Fitting a nanobody to a lysine-rich surface of ribonuclease P protein

A surface crowded with lysine and arginine poses a chemical problem. Their charged tips are comfortable in water, and a binder must repay the cost of any water it displaces while also accommodating the nonpolar groups between them. The target here, the ribonuclease P protein component from Aquificota, presents such a surface.

Target sequence: METLKGKEIKNILSQPLPKVKTKTFIAIFKGNNLGFPRFAFIVSKKLSKKAVERNRAKRLLKEAIRKEYQFFENLSFDIVFIGRKFILNSKLQDVLKDIETFLKTLREKDEKIFNKSD

Starting nanobody sequence: EVQLQASGGGLVQPGGSLRLSCAASGITSRIEEMSWYRQAPGKQREVVATIDSDGIINYQDSVEGRFTISRDMAKNTVYLQMNSLKPEDTAVYFCNADLGPTGDDGYWGQGTQVTVSS

Backbone model:
């Protein structure tokens, strides 16, 4: 699983890119030309001042992506996951449900892009 | 200055109802999300309900169907109608106003005590 670096993350966050809001995270995504995805996982201090809680939330996001990686592995997207308030009290299964929602939305956008004939 | 104040707490019997309100004043930027949190003695503060600028609502599983979040956007006020209250709902309830990822970190109000006891 490839990760984005700080400069790349800042670049993505500064643009008006498509995003998907779920109960446990926001996903902001941008096409790349790599043939594989790159990820970032952000849990800000405004959600919790306790590093233990923020690190747990990041682990939940990473683990959910690892479990579902087969559905991401051939997608040419840079994706930033931002933890939302509910992730702090969520279990892996809650985050996996939201990943499923994100994948449905991402597939719909990808189909529109490929199905547009201009 | 930005100020939030939660009110409407009290002592009720199990099965009772309370309506909390929280007005935000001094905010000049658009509010992206307003939230209710609660903190029971010796427990971590947890998010109970959220409503965002698009009107999307989320609840903690344990309160869904019993609690209803709503807002008055003209007054920057959020409400929490709490029905079928249980002893487990006993906590100090707080409101939060989040200005989004590009604005300020967000603002917290003083809490209001809710006690559910026979």
């Amino acid at each position: 699983m490839e990760t984005l670096k700080g400069k790349e993350i800042k670049n993505i966050l500064s643009q008006p890119l498509p995003k998907v809001k779920t109960k446990t995270f926001i996903a902001i995504f941008k096409g790349n030309n790599l043939g594989f995805p790159r990820f970032a996982f952000i849990v800000s201090k405004k959600l919790s001042k306790k590093a233990v809680e923020r690190n747990r939330a990041k682990r939940l996001l990473k683990e959910a992506i690892r479990k579902e990686y087969q559905f991401f592995e051939n997608l040419s997207f840079d994706i930033v996951f931002i933890g939302r308030k509910f992730i702090l009290n969520s279990k892996l299964q809650d985050v996996l449900k939201d990943i499923e929602t994100f994948l449905k939305t991402l597939r719909e956008k990808d189909e529109k892009i490929f199905n547009k004939s201009d | 200055e930005v100020q939030l104040q939660a009110s409407g707490g009290g002592l009720v019997q199990p099965g009772g109802s309370l309506r909390l309100s929280c007005a935000a004043s001094g905010i000049t930027s658009r509010i992206e999300e307003m939230s209710w949190y609660r903190q029971a003695p010796g427990k971590q503060r947890e998010v109970v309900a959220t409503i965002d600028s698009d009107g999307i609502i989320n609840y903690q599983d344990s309160v869904e169907g019993r609690f209803t979040i709503s807002r008055d956007m003209a007054k920057n006020t959020v409400y929490l109608q709490m029905n079928s209250l249980k002893p487990e709902d006993t906590a100090v309830y707080f409101c939060n106003a989040d200005l989004g990822p590009t604005g300020d970190d967000g603002y917290w109000g003083q809490g209001t005590q809710v006690t559910v006891s026979s």

All structures and outcomes are computed rather than measured, and each change in binding reflects how a structure prediction model rates the variant's interface. Numbering runs sequentially along each chain and follows no antibody scheme.

At the start, the binder's E32, D52 and D54 form salt bridges with target K21, and its D61 pairs with target K23. Binder E33 and D98 converge on target K85, while binder V47, T50 and N58 lie against target F86. Each variant is made from the best design so far, called the reference, and compared with it. Edits carry forward only when a variant becomes the reference.

E33L, in CDR1, is predicted to be very harmful. The glutamate forms salt bridges with target R84 and K85, and with leucine the model cannot place the binder reliably. A hydrocarbon probably leaves these positive charges without a partner.

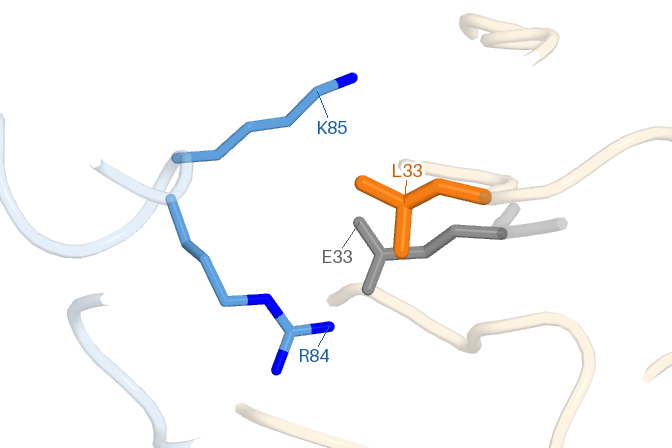
E33L beside target R84 and K85, with the old side chain in gray, the new one in orange and target residues in blue. In every panel, a dashed line is a polar contact in that particular model; the text follows the consensus of the predictions, so the two can differ.

D54G, in CDR2, is predicted to be harmless, though no improvement. The aspartate's salt bridge to target K21 disappears, as does that of binder E32. These pairings seem dispensable, perhaps because binder D52 still serves the same lysine.

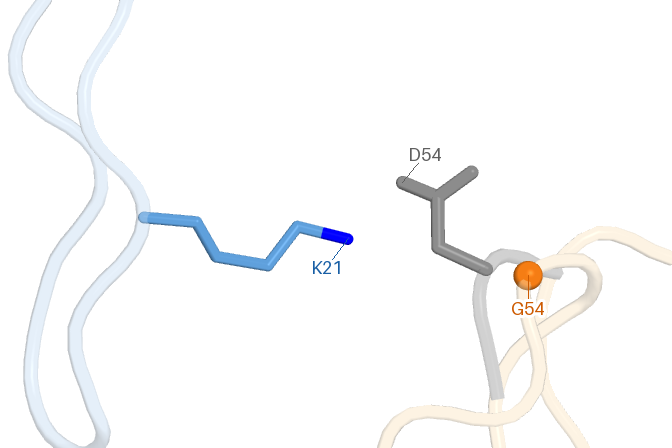
D54G with target K21.

N58W, also in CDR2, is predicted to strengthen binding. Asparagine touches target K23 and F86, whereas tryptophan keeps both and extends over K21, T22 and R84. Its broad ring plausibly suits the phenylalanine and the hydrocarbon stems of the basic side chains. This variant becomes the reference.

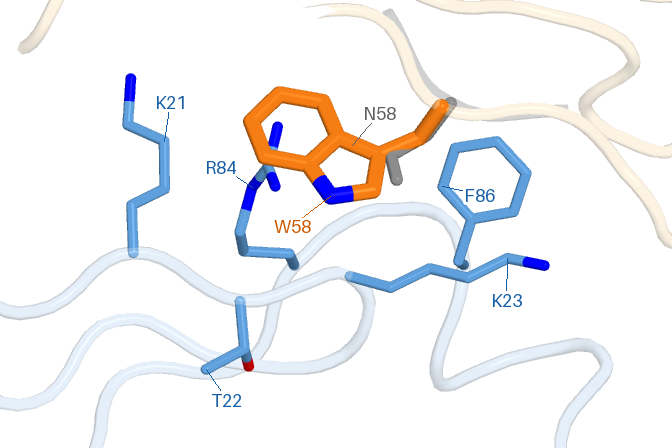
N58W among target K21, T22, K23, R84 and F86.

W58E brings a predicted loss. Contact shrinks back to target K23 and F86, and the glutamate forms no salt bridge despite its basic neighbours. Covering the surface appears to be worth more here than an opposite charge.

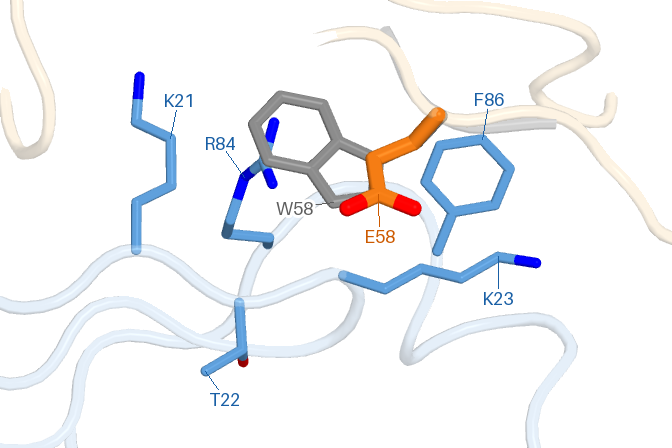
W58E with target K21, T22, K23, R84 and F86.

W58K is predicted to weaken binding greatly. The model finds no dependable arrangement of the complex, so the new contacts are unknown. Lysine gives up the ring just as glutamate does, but also brings positive charge to a positive patch, which may explain the larger loss.

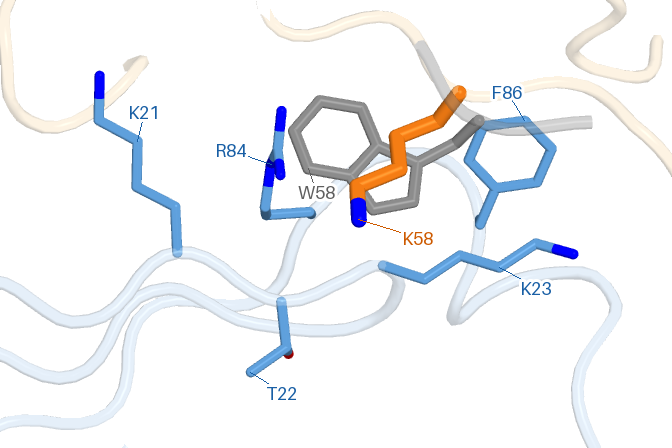
W58K near target K21, T22, K23, R84 and F86.

The CDR2 variant T50K is far less likely to bind, by the model. In the reference, threonine only grazes target R84, K85 and F86, and with lysine the binder's placement becomes uncertain. A long cationic side chain probably crowds this spot and repels its basic neighbours.

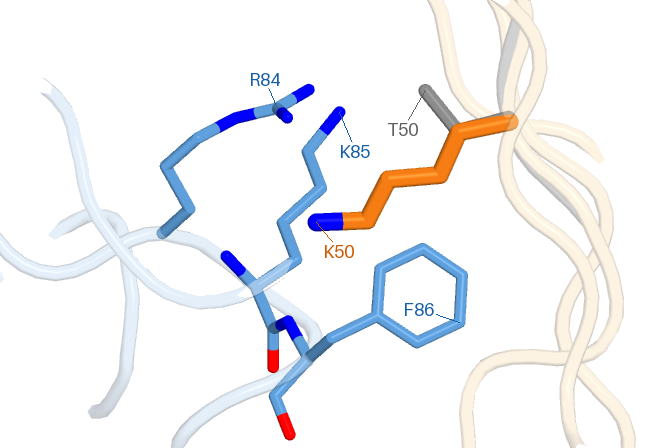
T50K laid onto the reference pose, beside target R84, K85 and F86.

G106W, in CDR3, is predicted to be helpful. Glycine makes no lasting contact, while tryptophan rests against target K46. The likely benefit is new packing between a flat ring and a long lysine side chain. The reference now carries N58W/G106W.

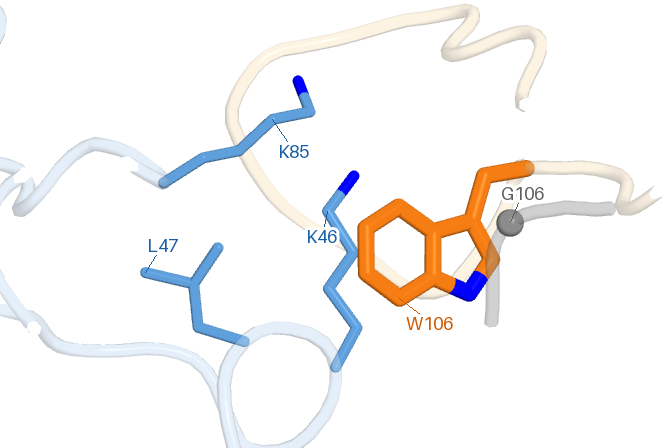
G106W with target K46, L47 and K85.

S35I/G103P, spanning CDR1 and CDR3, gives a large predicted loss. Beforehand, binder S35 brushes target K85 and binder G103 makes a backbone hydrogen bond to target K46. Afterwards the model settles on no convincing complex. Isoleucine may be too bulky, or proline may distort the loop, but their effects cannot be separated.

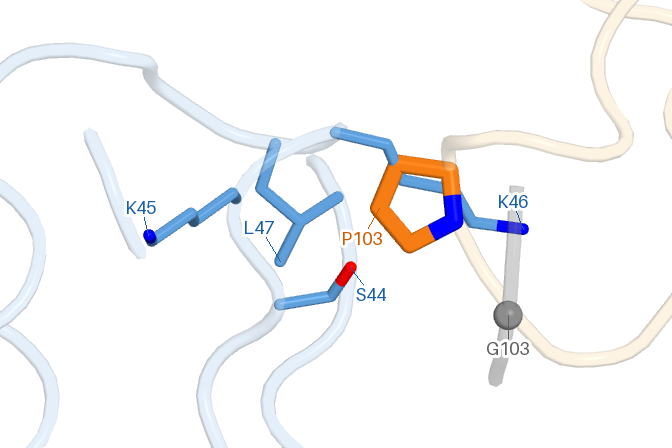
G103P laid onto the reference pose, with target S44, K45, K46 and L47.

G100W/G103W, both in CDR3, is predicted to be very harmful. Binder W100 meets target I28 but loses the glycine's backbone hydrogen bond to target K46, while binder W103 keeps its own bond and reaches target L13. Elsewhere, binder W58 picks up target T22, but binder E33 loses a salt bridge it has by now made with target K21, and binder T50 leaves target F86. The new rings seem to gain contact at the expense of the established fit.

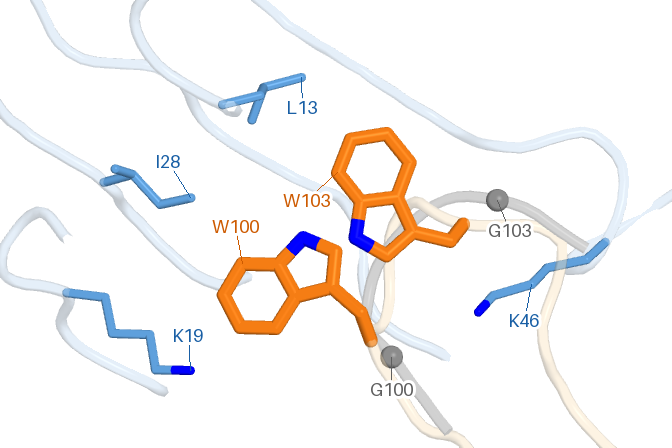
G100W/G103W with target L13, K19, I28 and K46.

E32D/G103S, in CDR1 and CDR3, yields a predicted gain. The shorter acid trades its salt bridge with target K21 for a glancing contact, serine preserves the backbone hydrogen bond to target K46, and binder D98 gains packing against target K85. These small shifts do not clearly explain the gain, and neither edit can be credited alone. Both join N58W/G106W in the reference.

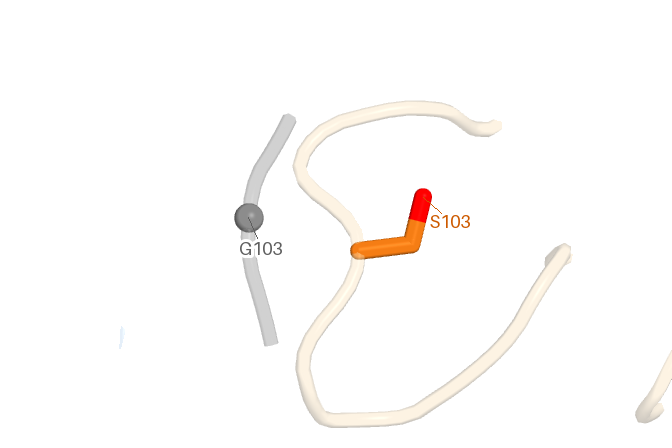
G103S, with no target residue near enough to be drawn.

T102G, in CDR3, is predicted to weaken binding. Threonine's light contacts with target L13 and I82 vanish, and neighbouring binder P101 comes away from target I26. Glycine may loosen the loop, which would make the threonine more important than its own contacts suggest.

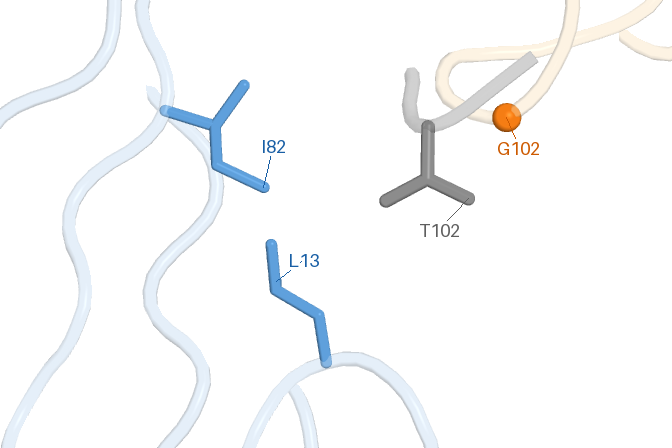
T102G with target L13 and I82.

P101W, next door, leaves predicted binding about the same. Proline lies against target I26, and tryptophan spreads over L13, I28 and I82 as well. The wider hydrophobic contact brings no evident reward, possibly because it is offset by the loss of proline's rigidity.

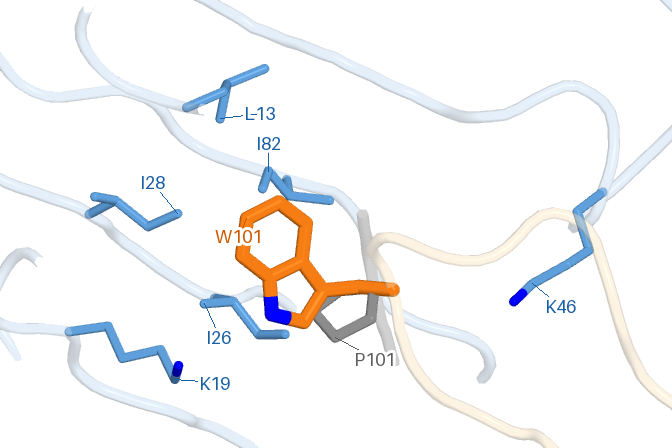
P101W among target L13, K19, I26, I28, K46 and I82.

The CDR3 pair L99P/D105W is predicted to be harmless, with no real gain. Binder position 99 has no persistent contact in either form, and position 105 only skims target K46. Binder P101 gains contact with target I82, while binder E33 loses its bridge to target K21 and binder D98 its packing on target K85. These changes may be minor or may cancel.

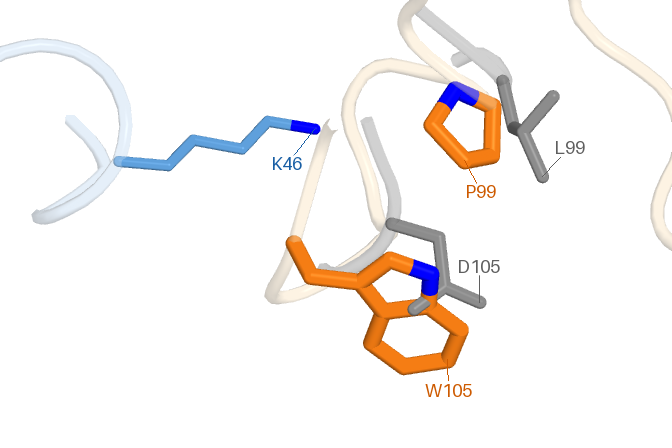
L99P/D105W with target K46.

E33Y/D105M is much less likely to bind, by the model. Tyrosine lies against target R84, K85 and F86 and hydrogen bonds to R84 and the K85 backbone, but the glutamate's salt bridges to K21, R84 and K85 are gone. The binder shifts: its D32 and D52 pair with target R84 and its D52 meets target F86, while its Y37 and V47 leave target K85 and its Q44 leaves target E53. Methionine stays at the fringe of target K46. Given the result for E33L, the missing charge at position 33 is the likelier cause.

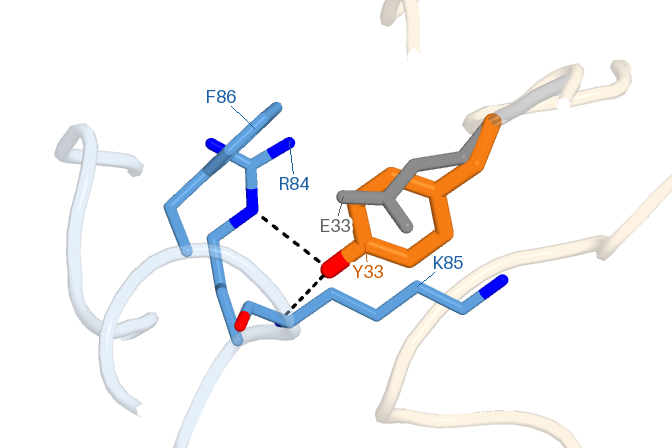
E33Y with target R84, K85 and F86, the old binder laid onto the new pose.

D104N, in CDR3, makes essentially no difference to predicted binding. Both side chains have only marginal contact with target K46, so this acid seems to contribute little, even on a basic target.

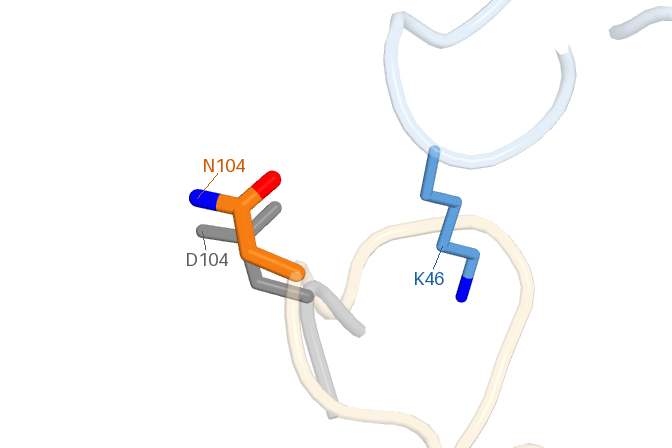
D104N with target K46.

G100L/W106L is predicted to weaken binding sharply. In the current reference, binder W106 covers target K46, L47 and K85, whereas leucine reaches only K46. Binder L100 retains the backbone hydrogen bond to that lysine. Binder S35 gains a hydrogen bond to target K85, but binder D98 stops packing there and binder E33 loses target K21. Reduced coverage at 106, strain from replacing glycine at 100, or both could be responsible.

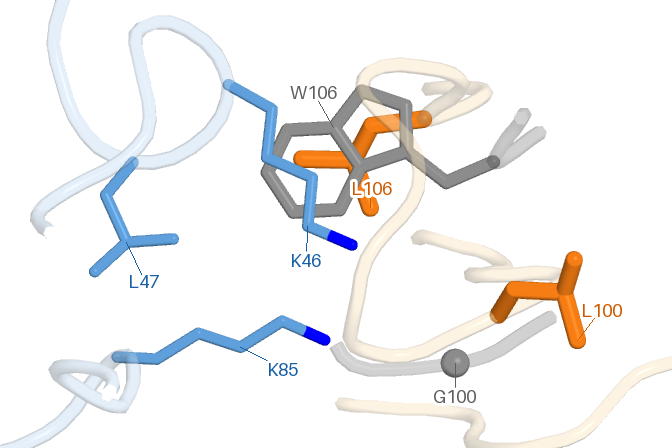
G100L/W106L with target K46, L47 and K85.

Y59W, in CDR2, is predicted to be neutral. This position hydrogen bonds to target K23 through its backbone, which either aromatic residue can supply.

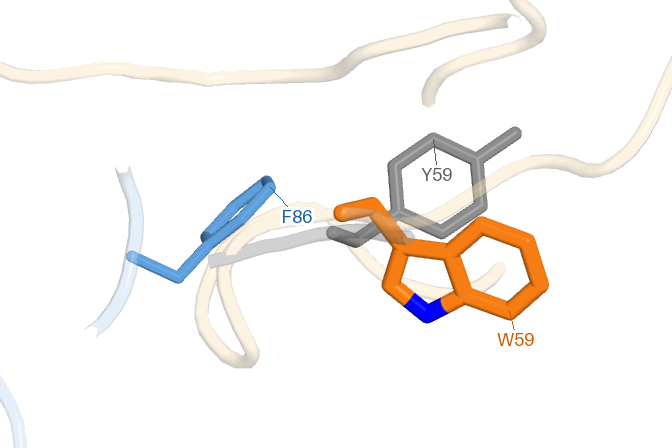
Y59W with target F86.

For E33D/D52R, in CDR1 and CDR2, the predicted loss is large. In the reference, both acids pair with target K21, and binder E33 also reaches target R84 and K85. The variant cannot be positioned with confidence. Aspartate may be too short to serve that cluster and arginine may repel it, though neither effect is isolated.

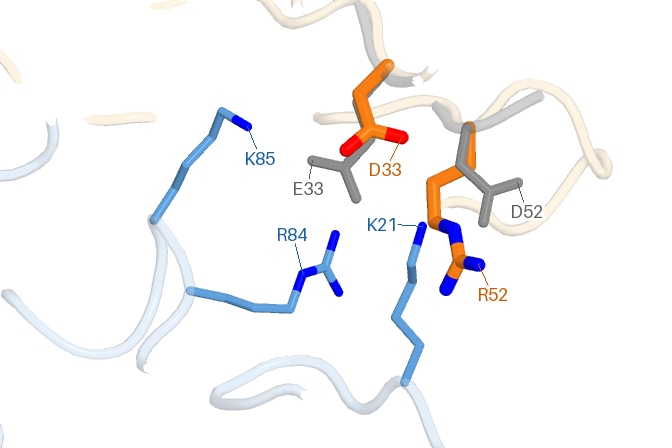
E33D/D52R laid onto the reference pose, with target K21, R84 and K85.

P101W/D104N is about as likely to bind as the reference, by the model. Tryptophan again covers target L13, I26, I28 and I82, and asparagine remains at the edge of target K46. Two edits that are neutral separately stay neutral together.

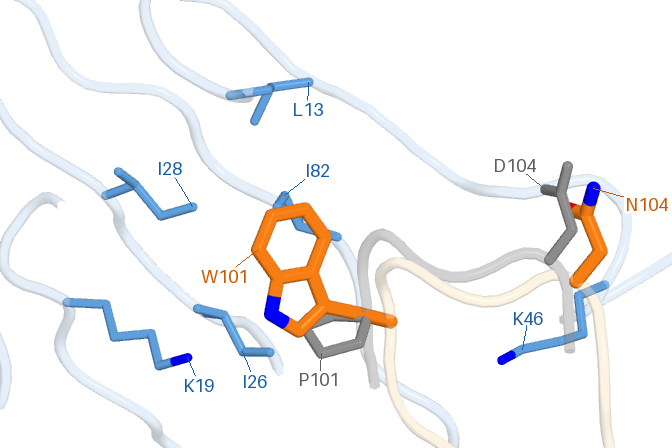
P101W/D104N with target L13, K19, I26, I28, K46 and I82.

The best design overall carries E32D/N58W/G103S/G106W. It shows a large predicted gain over the start, and its interface is modelled with confidence.

Final nanobody sequence: EVQLQASGGGLVQPGGSLRLSCAASGITSRIDEMSWYRQAPGKQREVVATIDSDGIIWYQDSVEGRFTISRDMAKNTVYLQMNSLKPEDTAVYFCNADLGPTSDDWYWGQGTQVTVSS

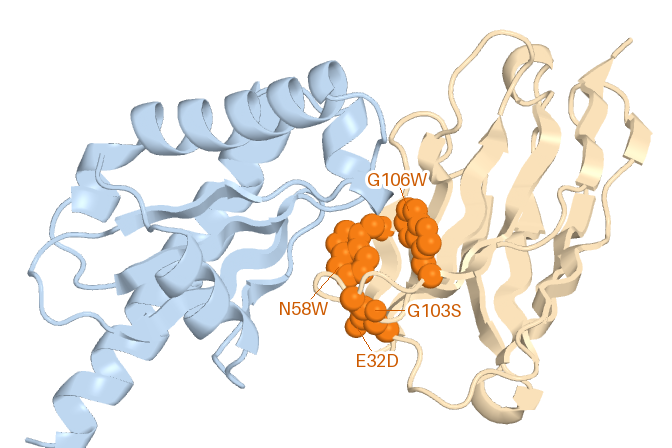
The final complex, with the target in pale blue, the binder in pale orange and side chains that differ from the start as orange spheres.

The predictions favor a binder that meets this target's charges with well-placed acids and covers the surface around them with aromatic rings. Glutamate at binder position 33 is central, pairing with target K21, R84 and K85. It is supported by binder D52 at target K21, binder D61 at target K23 and binder D98 at target K46 and K85, although none of these three is tested alone. Tryptophan is favored at 58, over target K21, K23, R84 and F86, and at 106, over target K46, L47 and K85. The binder's framework adds packing around target K85 through Y37 and V47.

In CDR3, the predictions favor keeping T102, along with the small G100 and S103, whose backbones bond to target K46, though the evidence at 100 and 103 comes from paired edits. Binder positions 54, 59, 101 and 104 tolerate the edits tried without benefit. The changes to avoid are removing the acid at 33, placing positive charge at 50 or 58 and probably 52, and giving up the ring at 58 or 106. Extra bulk elsewhere in CDR3 brings no predicted gain, even where it touches more of the target.